User: A tyrosine near the end of the target chain marks this site, beside a strand and a leucine-rich loop. The target is disease resistance-like protein DSC1 isoform X1 from Malus sylvestris, possibly just one domain.

Target: MTSINCTVHVRSTITSCIIRLQLSSSTFKEMYNLRLLKIHGSEDFPKFIGFHDAIFGEVYYKIDLSQGLESLPNALRYLCWDRYPLKSLPSKFSPNNLVELRMPYSRLEVPLWNKNQNLGNLKVIDLSYCTHLAEVPDLSRTSKIEHINFSGCIRLTRIPSYFKDFDKLTYLHLGHSENLKSFPQMPDNIEFLDLSFTTIKELPTSAIQCLLGLTTIKLSYCK

Starting minibinder: MKIILELFLKDGKKVKRLQIIQDENTSEKLVKGAFEVMAKNIKREIKKLKNKNYVVELRIRKEEE

Computed backbone of the complex, before any changes:
């Protein structure tokens, strides 16, 4: 069996401020069978520092892609890349095999992929604290989606109405997405809903009638 | 602060736990709506236990975070 996993763990001491790791634009080009790519920092890094480097561009570590990224392997099922430094995924990447996409604290903007991109295998998306993300990426073809985390996406203003059709969605985190202006339409399978630190002031009658599976709702600081 | 709603069978077995996390800055309308959702969820759960001999207890409590 060929290797199908690649995990990069970036480490530094607390006294060493910033580590830069240079990757070429073609780093992943020949990794046809790669199914898991995980790039992450040490758990010892303060979470607040991670938020700062997403906003201000400074980190305890930084992956340097100054020439961009040409491609990612199309066989990827699990893409976990904390603090991804580019505005978008490579144009030569087809995300249709992804099961999980986790890119928290990243500089992503939209679009991440073309409209109507087939994401029929996607179960988990985490774009938490992607503070440049102005729109939800097109998730209209995510029939298996179970878990969505858009917490701290401070530029998001709305959630698409097709979220009501996500009949497997159980976890929706929108906390600290402080510019969301109205309660989004929801499917009836949600078990966990976090709206903390948003400007949402009430649940509409339709939500009260459809959130029958809800076990946890977080509403801190919803003035 | 957490508002915790727990549904128990007569024998003390917990069958459901629901929670609302809120604070003094949370809209009163929003808290009321969330409580309505949880009350409907509890009512639905009790209907699933529809058996003439079942006795259930609903406990509601506040918890610091």
């Amino acid at each position: 069996m060929t290797s199908i996993n690649c995990t990069v763990h970036v480490r530094s001491t607390i006294t060493s401020c910033i580590i830069r790791l240079q990757l070429s634009s073609s780093t992943f080009k020949e990794m046809y069978n790669l199914r898991l790519l995980k790039i992450h920092g040490s758990e010892d890094f303060p979470k607040f520092i991670g938020f700062h480097d997403a906003i201000f561009g400074e980190v305890y570590y930084k992956i340097d892609l100054s020439q961009g990224l040409e491609s990612l392997p199309n066989a990827l099922r699990y893409l976990c890349w904390d603090r991804y430094p580019l505005k978008s995924l490579p144009s030569k990447f087809s995300p249709n095999n992804l099961v999980e996409l986790r890119m928290p604290y990243s500089r992503l903007e939209v679009p991440l992929w073309n409209k109507n991109q087939n994401l029929g295998n996607l179960k988990v998306i985490d774009l938490s604290y992607c503070t440049h993300l102005a729109e939800v990426p097109d998730l209209s073809r995510t029939s298996k989606i179970e878990h969505i985390n858009f917490s701290g996406c401070i530029r998001l203003t709305r959630i698409p109405s097709y979220f009501k059709d996500f009949d497997k969605l159980t976890y929706l985190h929108l906390g600290h997405s402080e510019n969301l202006k109205s309660f989004p339409q929801m499917p009836d399978n949600i078990e966990f809903l976090d709206l903390s630190f948003t400007t949402i002031k009430e649940l509409p009658t339709s939500a009260i009638q459809c959130l029958l599976g809800l076990t946890t709702i977080k509403l801190s600081y919803c003035k | 602060m957490k508002i915790i709603l727990e549904l128990f069978l007569k024998d003390g077995k917990k069958v459901k736990r629901l929670q609302i996390i809120q604070d003094e800055n949370t809209s009163e309308k929003l808290v009321k709506g969330a409580f309505e959702v949880m009350a409907k969820n509890i009512k639905r759960e009790i209907k699933k236990l529809k058996n003439k001999n079942y006795v259930v207890e609903l406990r509601i409590r506040k918890e610091e975070e």

How do they meet?

Advisor: The structures and binding effects are all predictions and may be mistaken. Target residues here have three-digit numbers, while the binder's stop at 65. The binder's second strand pairs with the backbone of target T215, I217 and L219. The following loop passes that tyrosine, Y221, and the binder's helix lies across L203, I208 and L214.

User: Which way is L30V predicted to shift affinity?

Advisor: Sharply downward. Binder L30 nestles among target I200, K201, E202, L203, L219 and C222, with a backbone hydrogen bond to K201. With valine, no reliable binding arrangement emerges. The shorter, beta-branched side chain probably underfills this pocket, and L30 stays.

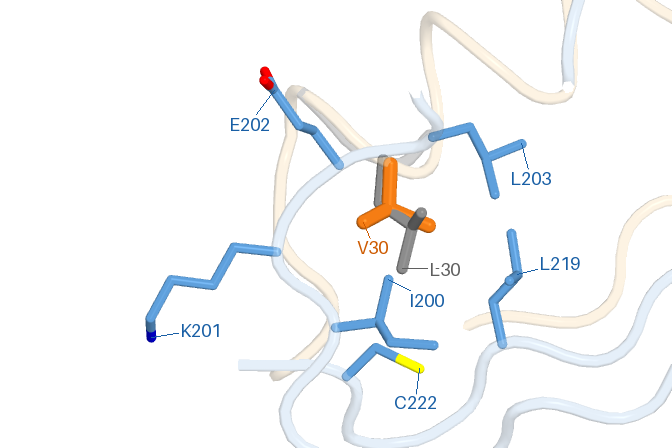
L30V near target I200, L203, L219 and C222, with the old side chain gray, the new one orange and target residues blue. Each close-up shows one of several predicted models, with close polar atoms joined by dashes; the text counts only contacts that most of the models share.

User: Were the binder to carry E36L, how would it fare?

Advisor: Likely better, so it becomes the running best. Both side chains rest against target I208, but leucine presumably suits that hydrophobic neighbor better than a charged glutamate. Binder M38 also gains contact with T215.

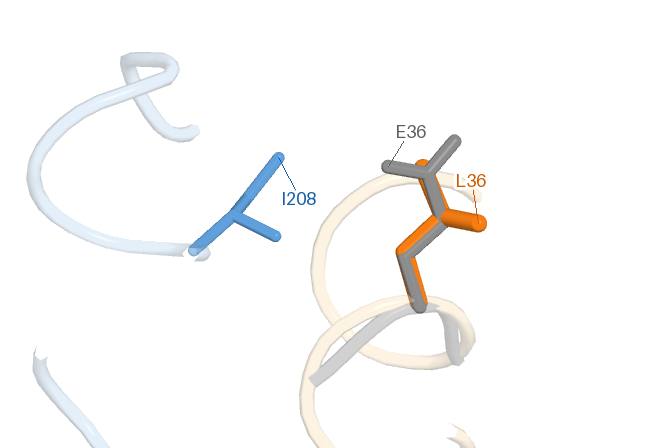
E36L beside target I208.

User: If Q22F goes in, is the complex more or less stable?

Advisor: Much less stable, by prediction. Binder Q22, on the pairing strand, only grazes L219 and S220, whereas phenylalanine settles against L219. That closer contact doesn't explain the loss.

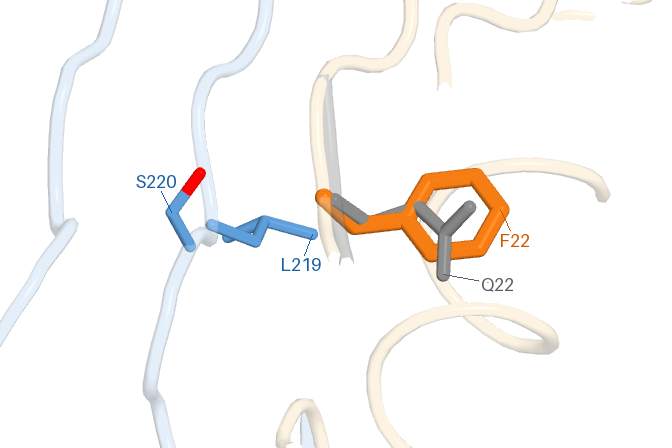
Q22F beside target L219 and S220.

User: Does the N25E variant hold on more tightly?

Advisor: Seemingly not; its modelled grip loosens greatly. In the binder's loop, N25 lies against Y221 and K223, and its backbone hydrogen-bonds with that of K223. The glutamate variant can't be placed with confidence, hinting that a longer, charged side chain disturbs this loop.

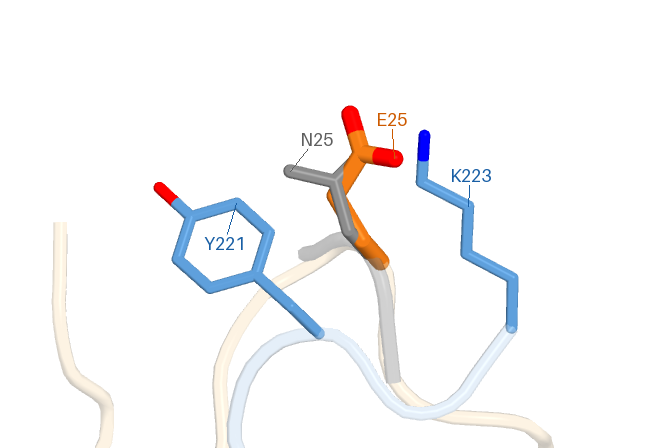
N25E with target Y221 and K223.

User: If we make N25Y, do we lose affinity?

Advisor: Yes, predicted affinity falls steeply. Tyrosine could in principle stack with target Y221, but no dependable complex emerges to replace asparagine's contacts. The ring may be too bulky here.

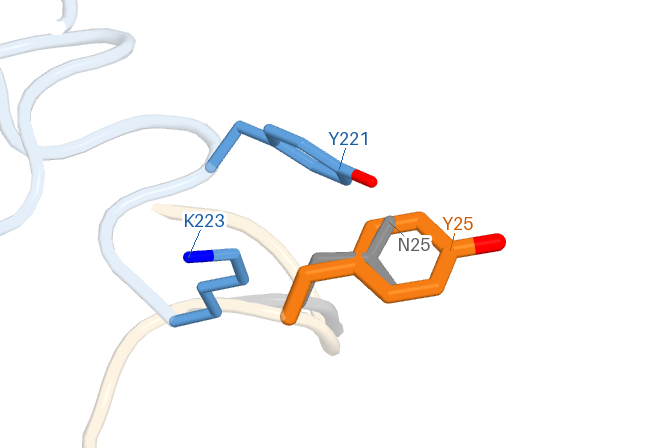
N25Y with target Y221 and K223.

User: Does N41R outperform the running best?

Advisor: No, it is predicted to underperform badly. From the binder's helix, N41 hydrogen-bonds to the backbone of L211, L212 and L214. Arginine keeps the L212 bond and adds G213, but loses L211 and L214. The short amide seems better matched to this target loop.

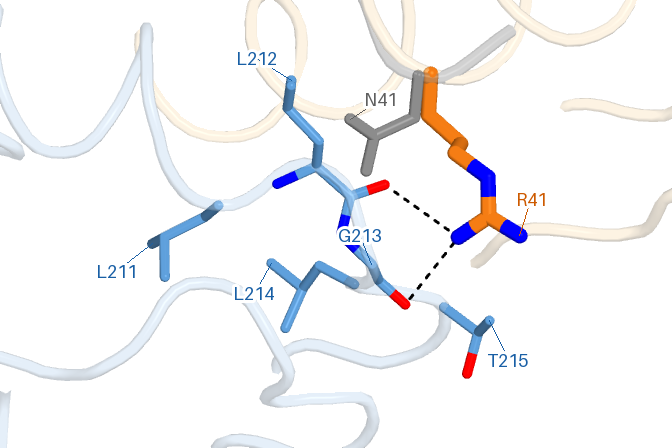
N41R beside target L211, L212, G213 and L214.

User: In which direction does Q22E move affinity?

Advisor: Neither; affinity is likely unchanged. Glutamate skims L219 and S220 just as glutamine does, so the added charge apparently has little to act on. Q22 stays.

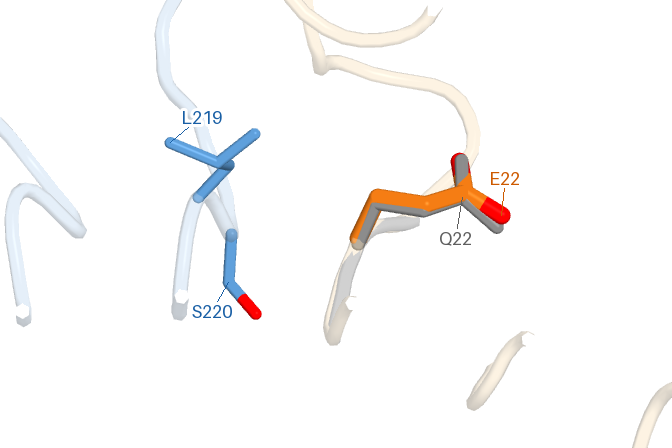
Q22E beside target L219 and S220.

User: How would N25I fare against the running best?

Advisor: Likely far worse. Asparagine's fit against Y221 and K223 again gives way to an uncertain placement. With acidic, aromatic and branched replacements all losing, the loop may depend on asparagine's compact shape or backbone preferences.

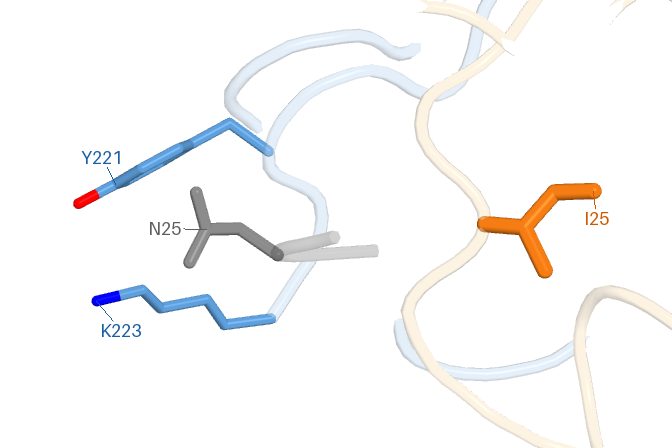
N25I laid onto the earlier design's pose, with target Y221 and K223.

User: Would K40R make the complex more or less stable?

Advisor: More stable, in the prediction, and the mutation joins E36L in the running best. Binder K40 only brushes I208, Q209 and L212. Arginine lies against L212 and hydrogen-bonds to the backbone of I208 and L211. Its broad guanidinium group probably bridges those carbonyls better than lysine's amine can.

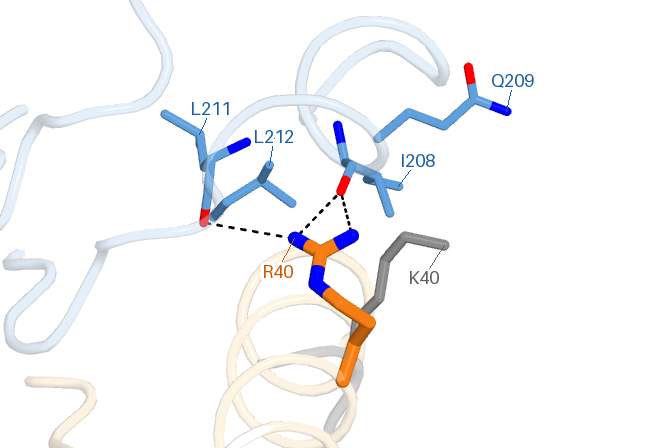
K40R among target I208, Q209, L211 and L212.

User: With R40 in place, does N25E hold on more tightly?

Advisor: Seemingly not; the predicted grip is again far looser. This time glutamate forms a salt bridge with K223, but loses asparagine's contact with Y221. The charge pair apparently cannot make up for the original fit.

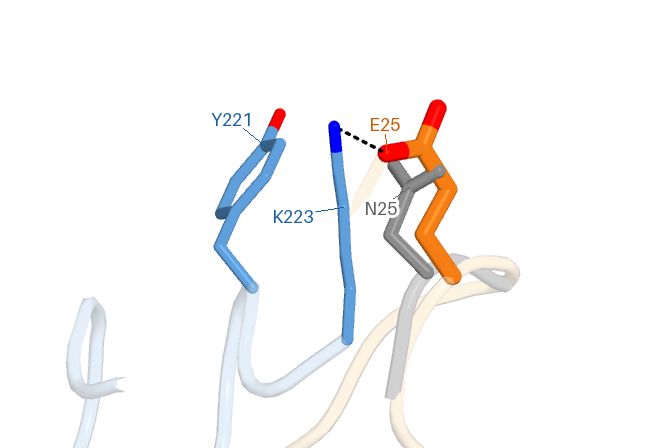
N25E near target Y221 and K223.

User: If we make N53G, do we lose affinity?

Advisor: No, we are predicted to gain it, and N53G is carried forward. Neither residue at this binder loop position touches the target steadily, and binder K29 loses its packing against E202, so the contacts don't explain the gain. Glycine might ease a turn in the binder's own fold.

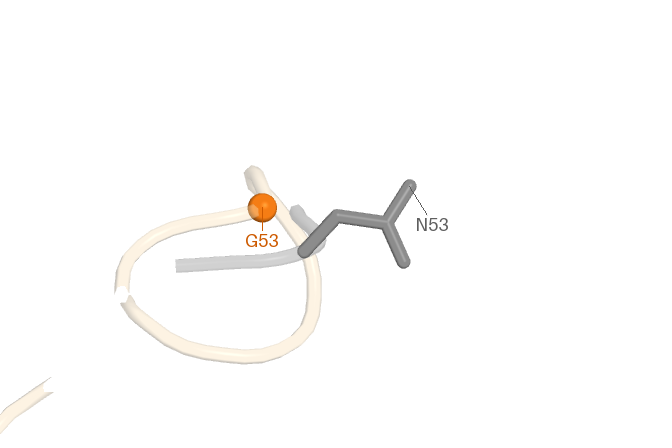
N53G, with no target residue close enough to draw.

User: On this new background, does Q22F outperform the running best?

Advisor: No, its predicted performance is on par, and Q22 stays. Phenylalanine now only grazes L219 and S220, like glutamine, while K29 regains contact with E202. The same mutation loses heavily at the earlier step, so its effect may depend on the rest of the binder.

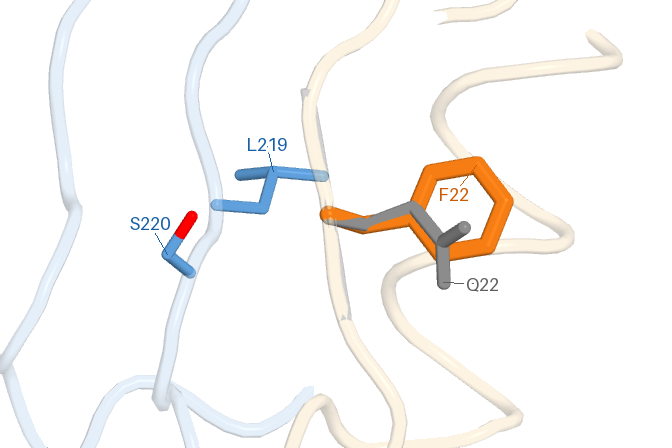
Q22F near target L219 and S220.

User: Which way does V55E shift affinity?

Advisor: Likely neither way. This binder loop position makes no lasting target contact as valine or glutamate, which fits the indifference. V55 is kept.

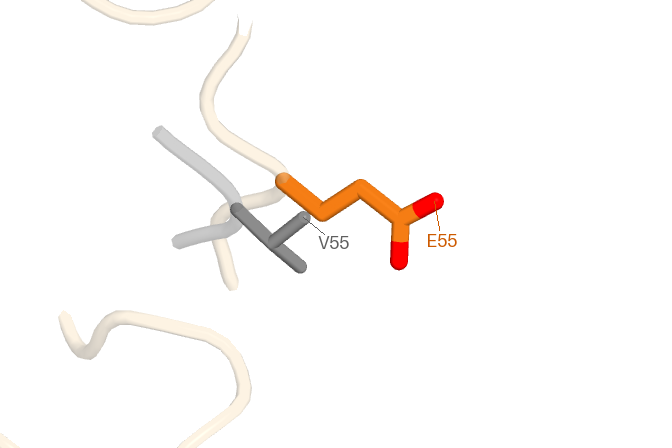
V55E, with no target residue nearby to show.

User: How would a binder carrying N51S fare?

Advisor: Likely on par with the running best, which stands. At this end of the binder's helix, neither asparagine nor serine engages the target consistently.

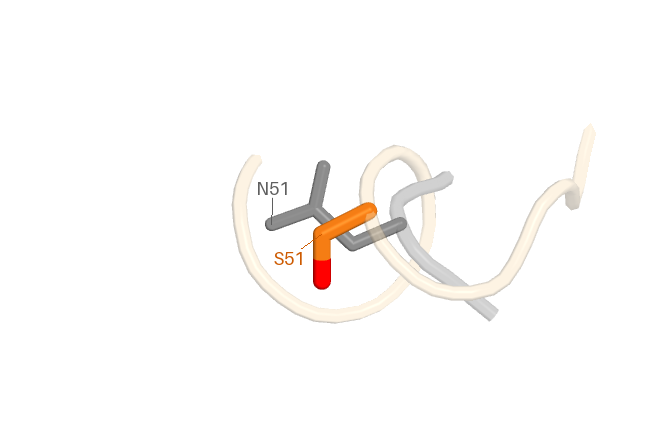
N51S, with no target residue in drawing range.

User: With V37A, is the complex more or less stable?

Advisor: Less stable, as modelled. Binder V37 touches I208 and L214, while alanine reaches only I208. Nearby, R40 loses its bond to I208 and its contact with L212, and N41 loses its bond to L211. New contacts of D23 with Y221 and R40 with Q209 apparently don't compensate. Valine may help seat the helix for its neighbors' hydrogen bonds.

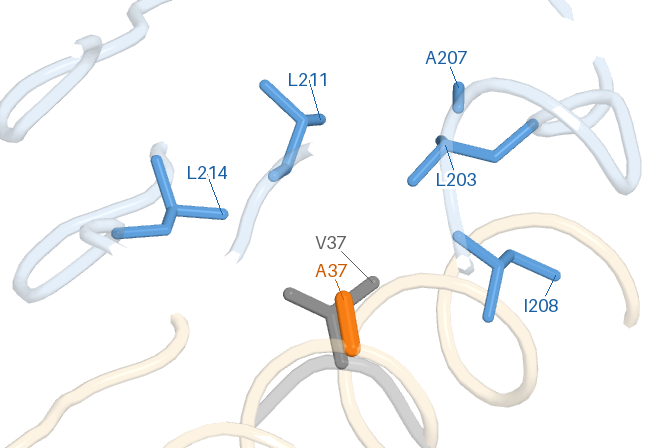
V37A among target L203, I208, L211 and L214.

User: Does the R59K variant hold on more tightly?

Advisor: Seemingly not; its predicted grip stays similar, and R59 remains. Neither side chain on the binder's third strand keeps contact with the target. K29 again picks up E202 without evident benefit.

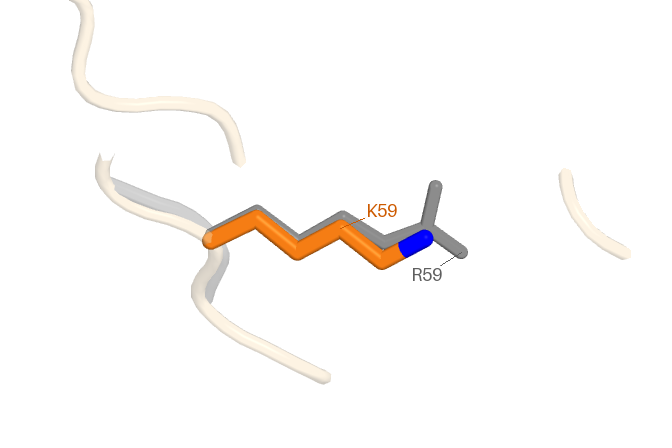
R59K, with no target residue near enough to appear.

User: If we make A34F, do we lose affinity?

Advisor: No, predicted affinity is kept, though the running best doesn't change. Binder A34 scarcely reaches L203, I217 and L219. Phenylalanine presses against them and extends to F183, L193, L195 and L214, while L30 loses its backbone bond to K201. The extra hydrophobic burial may be offset by that disturbance.

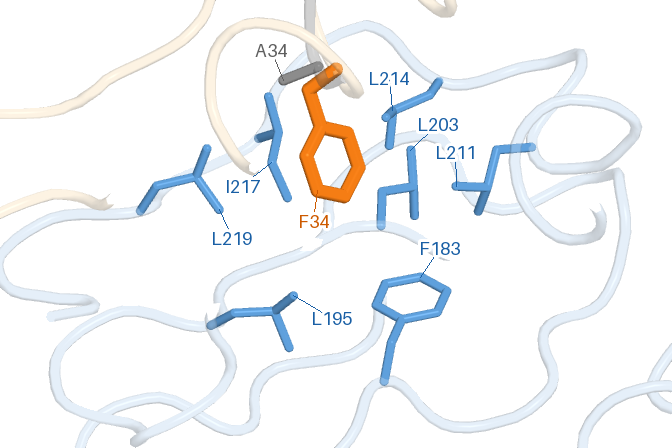
A34F among target F183, L195, L203, L214, I217 and L219.

User: Does V37W outperform the running best?

Advisor: No, it is expected to underperform by a wide margin. Tryptophan keeps L214, reaches T215 and I217, and hydrogen-bonds to the L211 backbone, but gives up I208. Binder M38 loses L214 and T215, and L30 loses I200. The large ring probably pushes the helix out of its seat.

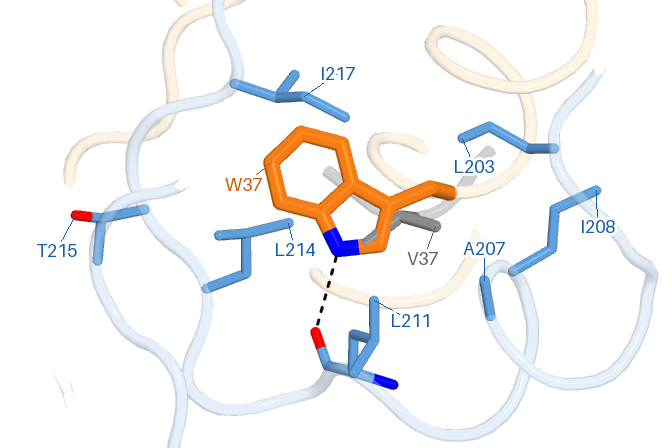
V37W among target I208, L211, L214, T215 and I217.

User: Which design comes out best overall?

Advisor: The one carrying E36L, K40R and N53G. It is predicted to bind far better than the start, with a confidently modelled interface.

Final binder: MKIILELFLKDGKKVKRLQIIQDENTSEKLVKGAFLVMARNIKREIKKLKNKGYVVELRIRKEEE

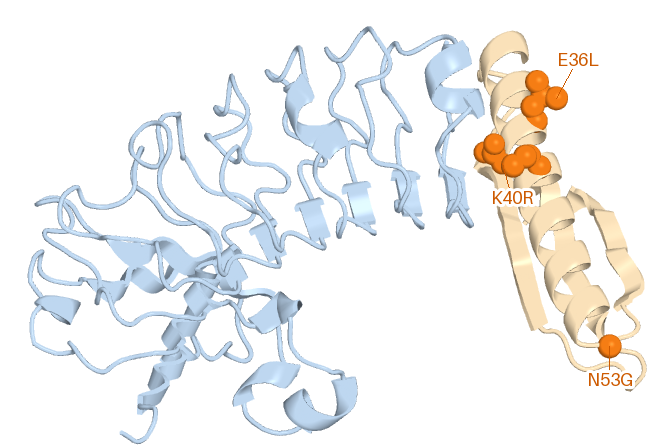
The whole final complex, with the target pale blue, the binder pale orange and the E36L, K40R and N53G positions as orange spheres.

User: What does this target want from a binder?

Advisor: The predictions favor a strand that pairs with target T215, I217 and L219 through the backbone of binder Q19 and I21, though no step tests those positions. In the following loop, they favor asparagine at 25, against Y221 and K223.

Along the binder's helix, they favor hydrophobic side chains of matching size: leucine at 30 in the pocket around L203, leucine at 36 on I208, and valine at 37 between I208 and L214. The target backbone from I208 to L214 suits hydrogen-bonding partners, namely arginine at 40, which reaches I208 and C210 in the final complex, and asparagine at 41. Away from the interface, glycine is favored at 53, for reasons the contacts leave open.

The predictions argue against shortening L30, replacing N25, putting arginine at 41, or making V37 much smaller or larger. Phenylalanine at 22 is neutral at best, and at 34 it adds contacts without improving predicted binding.